Side-chain changes in a minibinder against inorganic diphosphatase

The target, inorganic diphosphatase: MDTKEFLGKTVAVIVDRPMGSRHLQHGYIYPINYGYIPNTLAPDGQEVDAYILGIFEPLSYFEGDCIAIIHRINDVDDKLIVVPQGKNYSDEQILALTEFQEQFFVSVVLRP

The starting binder, 85 residues long: GINEEIIKVLKEAEEELKKWNENAKVFIGPDHFEFKFDGKILMTIFLTKEKKVFPDVSDEFEKLSEEAKKKLEEIFEEVVEIVNR

Predicted complex (target, then binder):
């Protein structure tokens, strides 16, 4: 599945790592909501993952606009950037807000 | 990491914000700071490894009085100044 197909579209995210939760293996805290897009298939055989920006409470579910993709050069999977309708973030902001997890990878931001 | 000067500014900010809400709290994380009234986040400040500082504000921030908004902006600018020393 080509993740670029999501750019500019409204997507549904199931949040399995809500804001404030701890990563089980690495121990860091999620400062933002993180989850996956149901009924999708990433190259690793799992659903496509997504970061939710611009929401300031833990969620279980979210519908929003995919405005960008984090492409990890040293990994097989991309991650979507999903935001409330009308909300925008620069590439620098996206990288800063996701650094808690992306710091372990070499990542670039893709746009439409 | 977070230096003692930033922690001092954040603790002072928490006390000052009680002027607008006695339940004001500042969460101090390793890479982000959350400013809350009654458990609701008004603003989060993100600090990168390259010493850049980024704020994100909630709808609850937008509902604040202009005086309270200005105070939070001043706190953000203090953090920026200390980080950039």
């Amino acid at each position: 599945m080509d993740t670029k197909e999501f750019l500019g579209k409204t997507v549904a995210v199931i949040v399995d790592r809500p804001m404030g939760s701890r990563h089980l293996q690495h121990g860091y805290i999620y400062p933002i909501n993180y989850g996956y897009i149901p009924n999708t298939l990433a190259p690793d055989g799992q659903e496509v993952d997504a970061y939710i920006l611009g929401i300031f409470e833990p969620l279980s579910y979210f519908e929003g606009d995919c405005i960008a993709i984090i492409h990890r050069i040293n990994d097989v999977d991309d991650k979507l950037i999903v935001v409330p309708q009308g909300k925008n973030y620069s590439d620098e902001q996206i990288l800063a807000l996701t650094e808690f997890q992306e710091q372990f990878f070499v990542s670039v931001v893709l746009r439409p | 990491g977070i230096n003692e000067e930033i922690i001092k500014v954040l603790k002072e900010a928490e006390e000052e914000l009680k002027k607008w809400n006695e339940n004001a709290k500042v969460f101090i994380g390793p890479d982000h700071f959350e400013f809350k009234f009654d458990g609701k986040i008004l603003m989060t400040i993100f600090l990168t490894k390259e010493k850049k500082v980024f704020p994100d504000v909630s709808d609850e921030f937008e509902k604040l009085s202009e005086e309270a908004k200005k105070k939070l902006e001043e706190i953000f600018e203090e953090v920026v100044e200390i980080v950039n020393r």

The site on the target combines a helical stretch (Glu92, Gln93, Ala96, Leu97, Glu99, Gln103), the strand residue Ile29, and loop residues including Pro31, Phe56, Lys87, Tyr89 and Phe100. The binder meets it mainly with its strands. Every structure and outcome here comes from a prediction, and none is measured. Changes are always in the binder, and each mutant is compared with the baseline, the best design up to that point.

Mutant 1. Q: Binder Ile41 rests on target Phe56, while binder Asp56 touches that ring, forms a salt bridge with target Lys87 and hydrogen bonds to target Tyr89. What happens with methionine in place of Ile41 and glutamate in place of Asp56? A: The mutant ranks far lower, and no reliable complex is predicted. Glutamate keeps the charge but reaches farther, and methionine is more flexible than isoleucine, so either might disturb the fit around the ring.

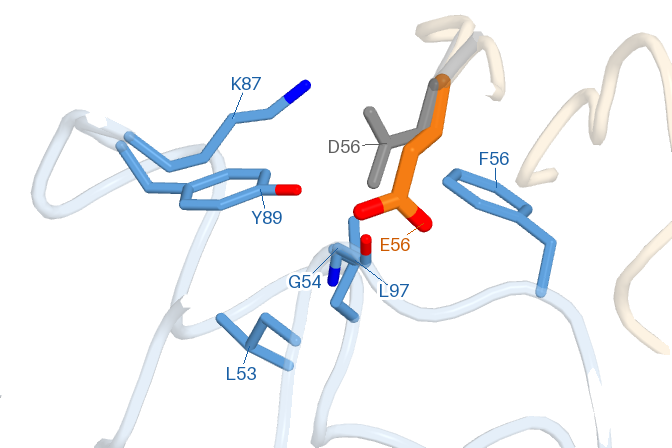
Glutamate in place of Asp56, overlaid on the baseline pose near target Phe56, Lys87 and Tyr89, with the old side chain gray, the new one orange and target residues blue. Only one of the repeated predictions is pictured each time, with dashes for its possible hydrogen bonds; the description keeps to bonds found in a majority of the models.

Mutant 2. Q: Binder Phe54 lies against Glu92, Gln93 and Ala96 of the target helix. How does asparagine in place of Phe54 fare? A: It underperforms badly in silico, with no dependable placement on the target. A polar amide is probably a poor cover for the methyl group of Ala96, and asparagine also tends to suit strands poorly.

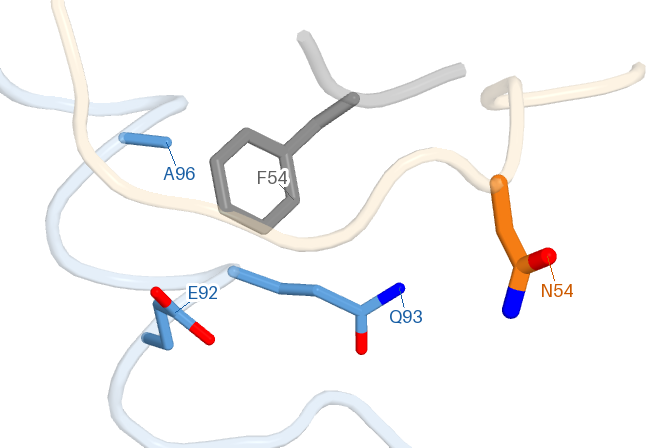
Asparagine in place of Phe54, overlaid on the baseline pose beside target Glu92, Gln93 and Ala96.

Mutant 3. Q: What about leucine in place of Phe54, against that same helix, with glutamate in place of Asp56, the partner of target Lys87 and Tyr89? A: This pair ranks far lower, and its position on the target is uncertain. Keeping one residue hydrophobic and the other acidic is not enough, which suggests that shape matters at one or both positions.

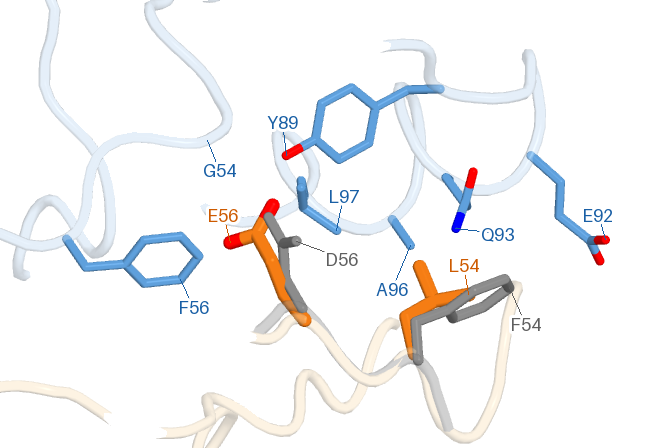
Leucine at 54 and glutamate at 56, overlaid on the baseline pose near target Phe56, Tyr89 and Ala96.

Mutant 4. Q: Binder Val57 grazes target Phe56 and Lys87, and binder Ser58 sits against the Phe56 ring. What comes of isoleucine in place of both Val57 and Ser58? A: The design drops far below the baseline in rank, without a convincing predicted complex. Both side chains grow, and the loop position at 58 may lack room for a branched one.

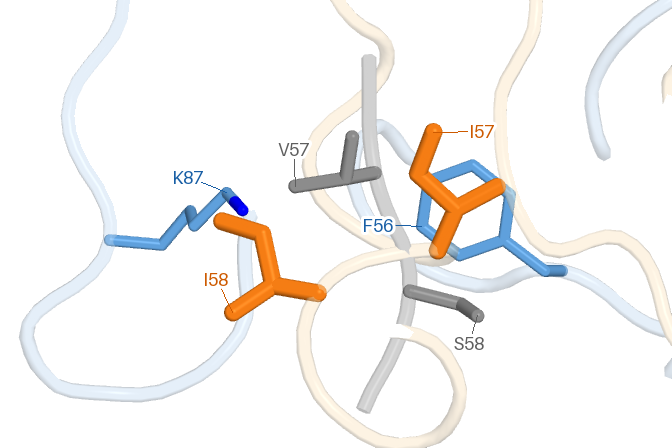
Isoleucines at 57 and 58, overlaid on the baseline pose near target Phe56 and Lys87.

Mutant 5. Q: Binder His32 leans on target Pro31. How does leucine in place of His32 do, together with aspartate in place of Ser58, next to target Phe56? A: It underperforms by a wide margin in silico, and the binder finds no reliable position. Losing a flat ring against proline could be costly, as could bringing a charge up to phenylalanine.

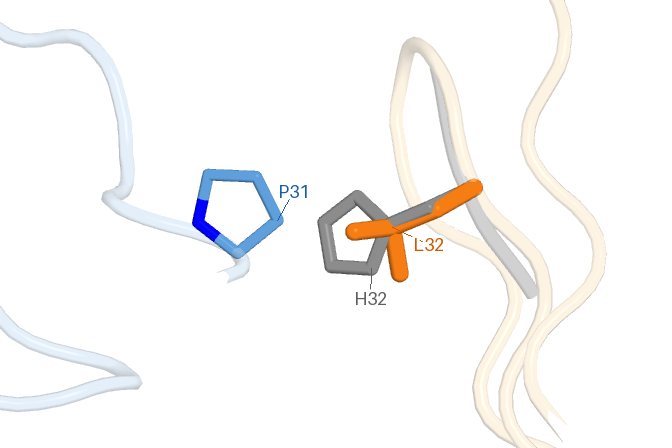
Leucine in place of His32, overlaid on the baseline pose beside target Pro31.

Mutant 6. Q: Suppose we put isoleucine in place of Phe54, facing the target helix, and tyrosine in place of Asp56, facing target Phe56, Lys87 and Tyr89. What follows? A: The mutant ranks much lower, with no trustworthy complex to inspect. Tyrosine removes the charge and brings a large ring into a space occupied by a short side chain. Crowding is plausible, though isoleucine may contribute.

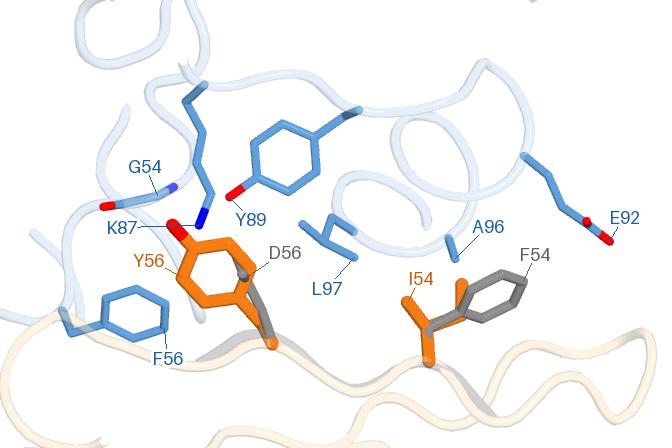
Isoleucine at 54 and tyrosine at 56, overlaid on the baseline pose near target Phe56, Lys87, Tyr89 and Ala96.

Mutant 7. Q: What does valine in place of Phe54 do on its own, where the ring spans target Glu92, Gln93 and Ala96? A: It outperforms the baseline in silico and is carried forward. Valine keeps Gln93 and Ala96 and gives up Glu92. Binder Asp56 now also touches target Leu97, retaining its hydrogen bond to Tyr89 but no longer showing the Lys87 salt bridge. A compact, nonpolar residue that favors strands may let the binder settle closer to the helix.

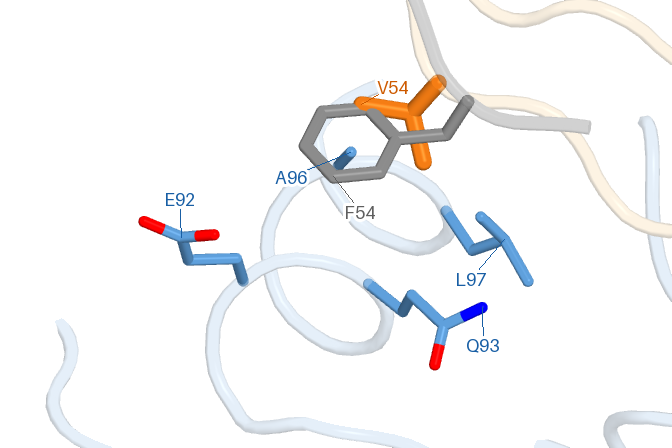
Valine in place of Phe54, with target Glu92, Gln93, Ala96 and Leu97.

Mutant 8. Q: Binder Val54 now covers target Gln93 and Ala96, and binder Asp56 nestles among target Phe56, Tyr89 and Leu97. What about isoleucine in place of Val54 with tryptophan in place of Asp56? A: The result ranks far lower, and the prediction cannot place the binder with confidence. Isoleucine adds just one carbon, so the bulky indole is the likelier obstacle, although the two are not tested apart.

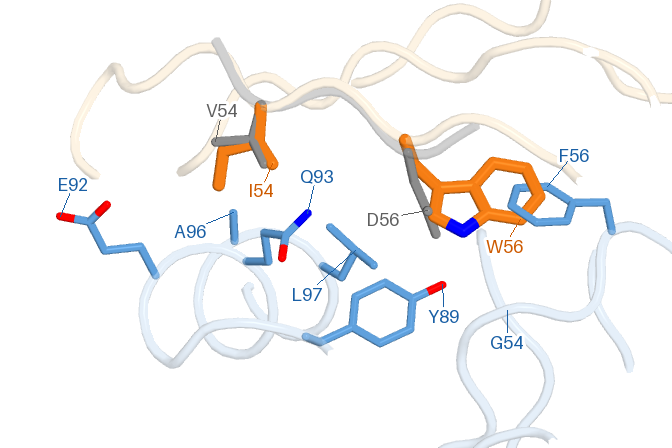
Isoleucine at 54 and tryptophan at 56, overlaid on the baseline pose near target Phe56, Tyr89, Ala96 and Leu97.

Mutant 9. Q: Binder Thr44 only brushes target Phe56. How does phenylalanine in place of Thr44 fare alongside glutamate in place of Asp56, the hydrogen-bond partner of target Tyr89? A: It underperforms heavily in silico, leaving the binding mode in doubt. Both changes add bulk near the same target ring and may overfill that region.

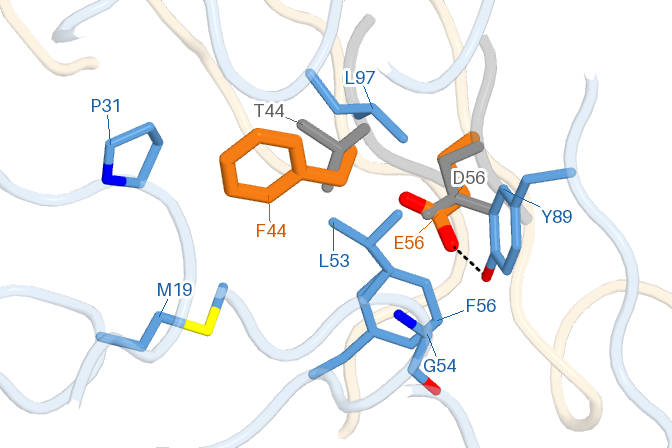
Phenylalanine at 44 and glutamate at 56, with target Met19, Pro31, Phe56 and Tyr89.

Mutant 10. Q: Binder Val57 and Ser58 both lie by target Phe56, the valine only marginally. What happens with methionine in place of Val57 and leucine in place of Ser58? A: The mutant ranks far lower and yields no credible complex. As with the two isoleucines, larger hydrophobic residues seem not to fit here, despite the aromatic neighbor.

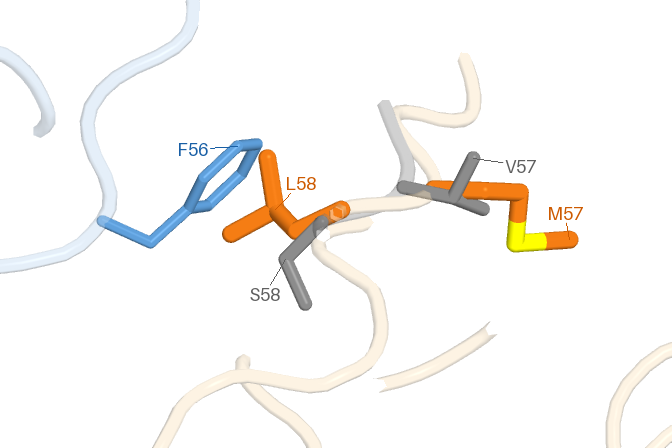
Methionine at 57 and leucine at 58, overlaid on the baseline pose beside target Phe56.

Mutant 11. Q: Binder Asp31 skims target Phe100, and binder His32 rests on target Pro31. What comes of threonine in place of Asp31 and phenylalanine in place of His32? A: The pair ranks higher and becomes the baseline. Thr31 still makes only slight contact, while Phe32 covers target Ile29 as well as Pro31. A nonpolar ring plausibly suits this hydrophobic patch better than histidine, though this mutant alone cannot assign the credit.

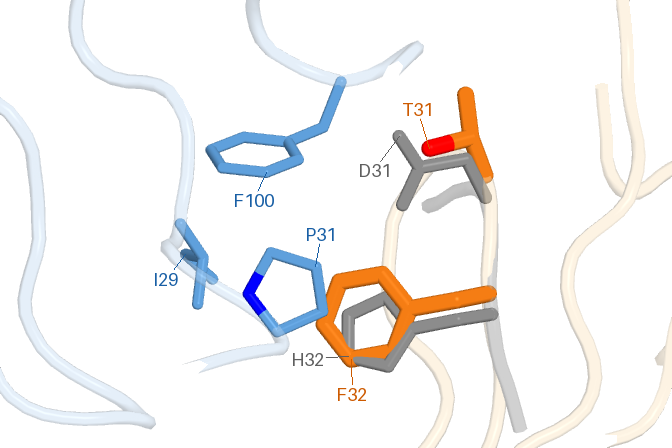
Threonine at 31 and phenylalanine at 32, with target Ile29, Pro31 and Phe100.

Mutant 12. Q: Binder Thr48 lies on target Ala96 and Glu99, and binder Val57 glances off target Phe56 and Lys87. How does glutamine in place of Thr48 do with isoleucine in place of Val57? A: It underperforms severely in silico. Gln48 keeps both neighbors and adds a hydrogen bond to Glu99, while Ile57 brushes only Phe56. These contacts do not explain the drop, and an extra hydrogen bond is evidently no guarantee of better predicted binding.

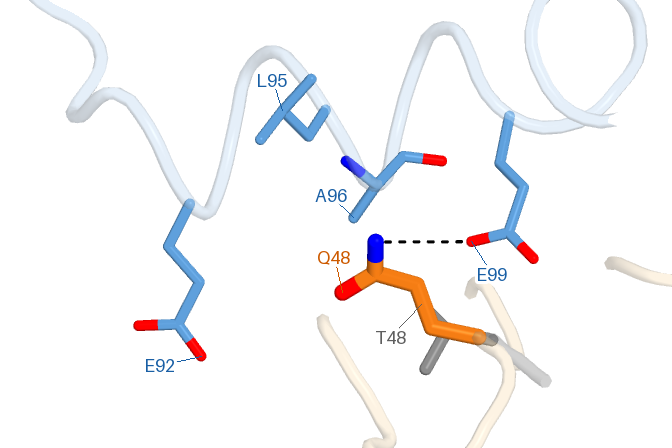
Glutamine in place of Thr48, with target Glu92, Ala96 and Glu99.

Mutant 13. Q: What about glutamine in place of Thr44, at the edge of target Phe56, with tyrosine in place of Phe76, a binder helix residue without lasting target contact? A: The mutant ranks about level, so the baseline stays. Gln44 lies against Phe56 and hydrogen bonds to the backbone of target Pro31, binder Lys49 gains packing on target Glu99, and Tyr76 stays off the interface. The cost of stripping water from the amide may cancel the gain.

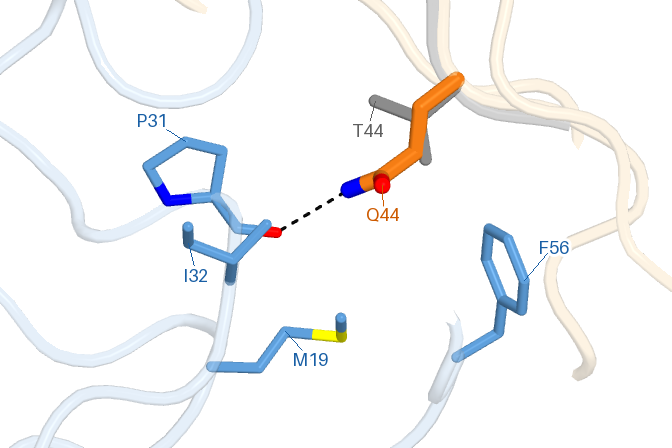
Glutamine in place of Thr44, with target Met19, Pro31, Ile32 and Phe56.

Mutant 14. Q: Binder Gly29 has no persistent contact with the target, and binder Leu47 just reaches target Glu99. What follows from glutamate in place of Gly29 and isoleucine in place of Leu47? A: This design outperforms the baseline in silico, and both changes are kept. Glu29 lies against target Ile29, presumably through its methylene groups, while Ile47 remains marginal. The added contact may help, and so may steadier strands, since both new residues generally favor strands more than the old ones.

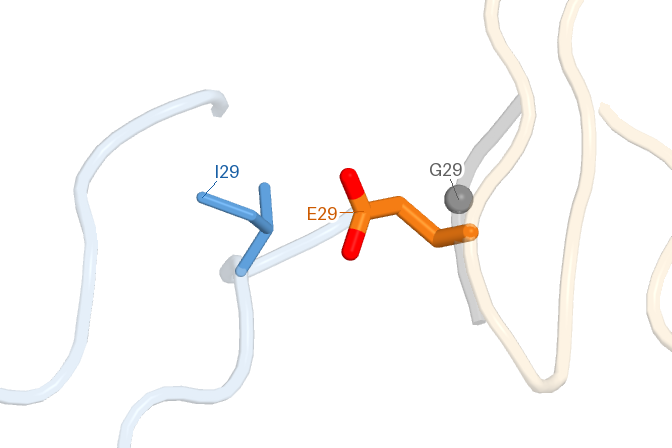
Glutamate in place of Gly29, beside target Ile29.

Mutant 15. Q: Binder Thr48 and Val54 share target Ala96, with the first also touching Glu99 and the second Gln93. How does valine in place of Thr48 fare with methionine in place of Val54? A: It ranks far lower. Both positions keep their partners, and binder Thr31 even settles onto target Phe100, so the contacts offer no clear explanation. Methionine might hold the binder off the helix, or the threonine hydroxyl might be missed.

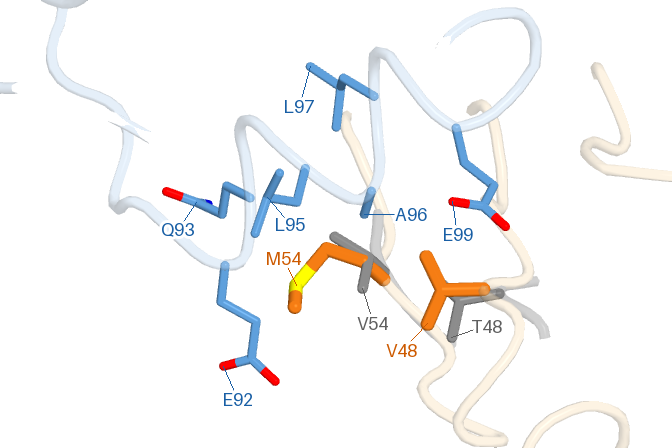
Valine at 48 and methionine at 54, with target Gln93, Ala96 and Glu99.

Mutant 16. Q: Binder Phe32 spans target Ile29 and Pro31. What happens with histidine in place of Phe32, restoring the starting residue? A: The mutant underperforms in silico. His32 keeps Pro31 but loses Ile29. This single change shows that phenylalanine is favored here, probably because its larger, nonpolar ring covers both residues.

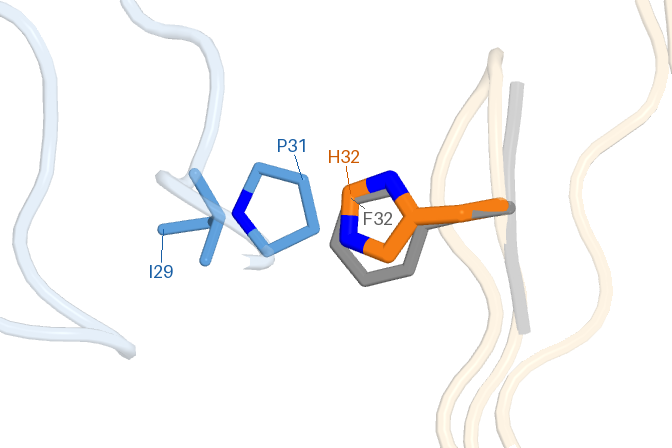
Histidine in place of Phe32, with target Ile29 and Pro31.

Mutant 17. Q: Ile7 and Lys11 belong to the binder's first helix, and neither has steady contact with the target. What do valine in place of Ile7 and glutamate in place of Lys11 do? A: The rank is essentially unchanged, and neither is adopted. Both remain away from the target, which likely explains the indifference. Elsewhere, binder Thr31 meets target Glu99 and Phe100, while binder Glu50 comes near the like charge of Glu99.

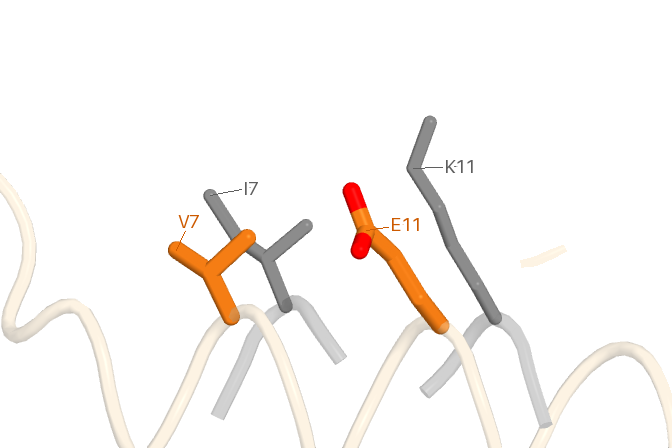
Valine at 7 and glutamate at 11, with no target residue near enough to be drawn.

Mutant 18. Q: What about methionine in place of Phe32, over target Ile29 and Pro31, with glutamate in place of Val54, over target Gln93 and Ala96? A: The design ranks much lower, with no settled position on the target. It loses a favored ring and puts a charge against Ala96, near the acidic target Glu92. Either could be responsible.

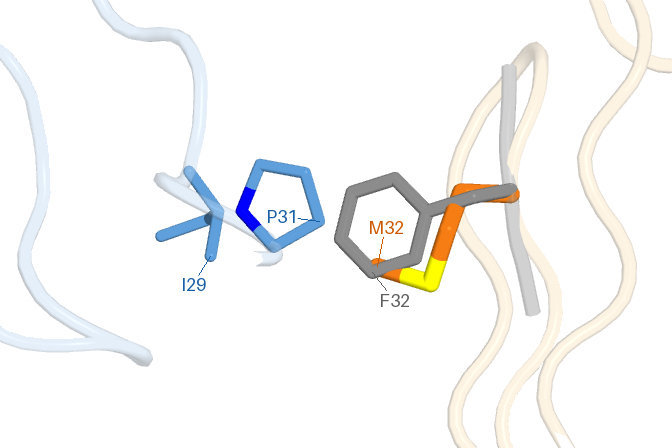
Methionine in place of Phe32, overlaid on the baseline pose near target Ile29 and Pro31.

Mutant 19. Q: Binder Ile41 still rests on target Phe56, and binder Asp56 touches target Phe56, Tyr89 and Leu97. How do methionine in place of Ile41 and glutamate in place of Asp56 fare on the present baseline? A: They again underperform greatly in silico, though this time a complex can be examined. Both touch Phe56, and Glu56 keeps the Tyr89 hydrogen bond but loses Leu97. Binder Thr31 meets target Glu99, and binder Glu50 approaches that acid. Both shifts also appear in mutant 17 without a penalty, so a poorer fit at 41 or 56 seems the likelier cause.

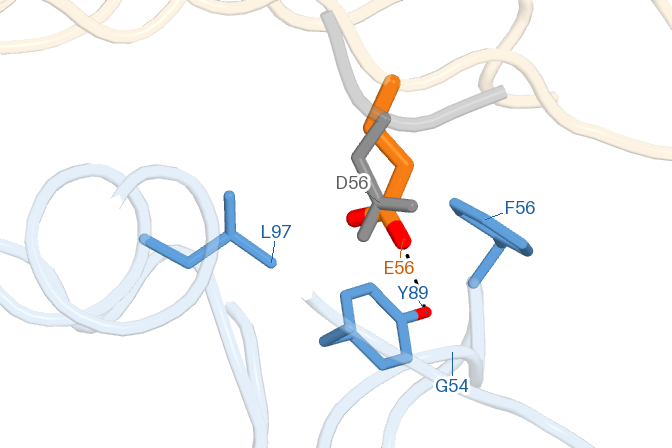
Glutamate in place of Asp56, with target Gly54, Phe56, Tyr89 and Leu97.

The best design overall is mutant 14, which carries Glu29, Thr31, Phe32, Ile47 and Val54. It ranks far higher than the starting binder, and its interface is predicted with confidence.

Its sequence: GINEEIIKVLKEAEEELKKWNENAKVFIEPTFFEFKFDGKILMTIFITKEKKVVPDVSDEFEKLSEEAKKKLEEIFEEVVEIVNR

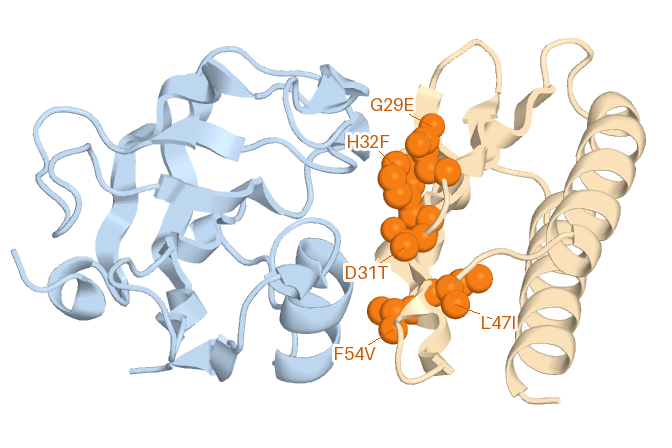
The whole final complex, with the target pale blue, the binder pale orange and the side chains that differ from the start as orange spheres.

What does this target want? The predictions favor a close fit across three patches. Over target Ile29 and Pro31, they favor a nonpolar aromatic ring at binder position 32, with binder Glu29 alongside. Against the target helix, they prefer a small, branched hydrophobic residue at binder position 54, where valine beats phenylalanine and asparagine does far worse. Binder Phe46, never varied, links these patches by touching target Pro31, Ala96 and Leu97, while binder Thr48 lies on Ala96 and Glu99 and binder Lys49 makes a backbone hydrogen bond to Glu99.

Around target Phe56, the predictions favor keeping binder Ile41, a small Ser58 and the short Asp56, which hydrogen bonds to target Tyr89. They disfavor extra bulk at binder positions 56 to 58 and replacement of Thr48, although those changes always come in pairs and their individual costs remain uncertain. Added hydrogen bonds at binder positions 44 and 48 bring no predicted gain in the mutants that carry them. What the predictions reward is modest nonpolar coverage from side chains that fit the available space.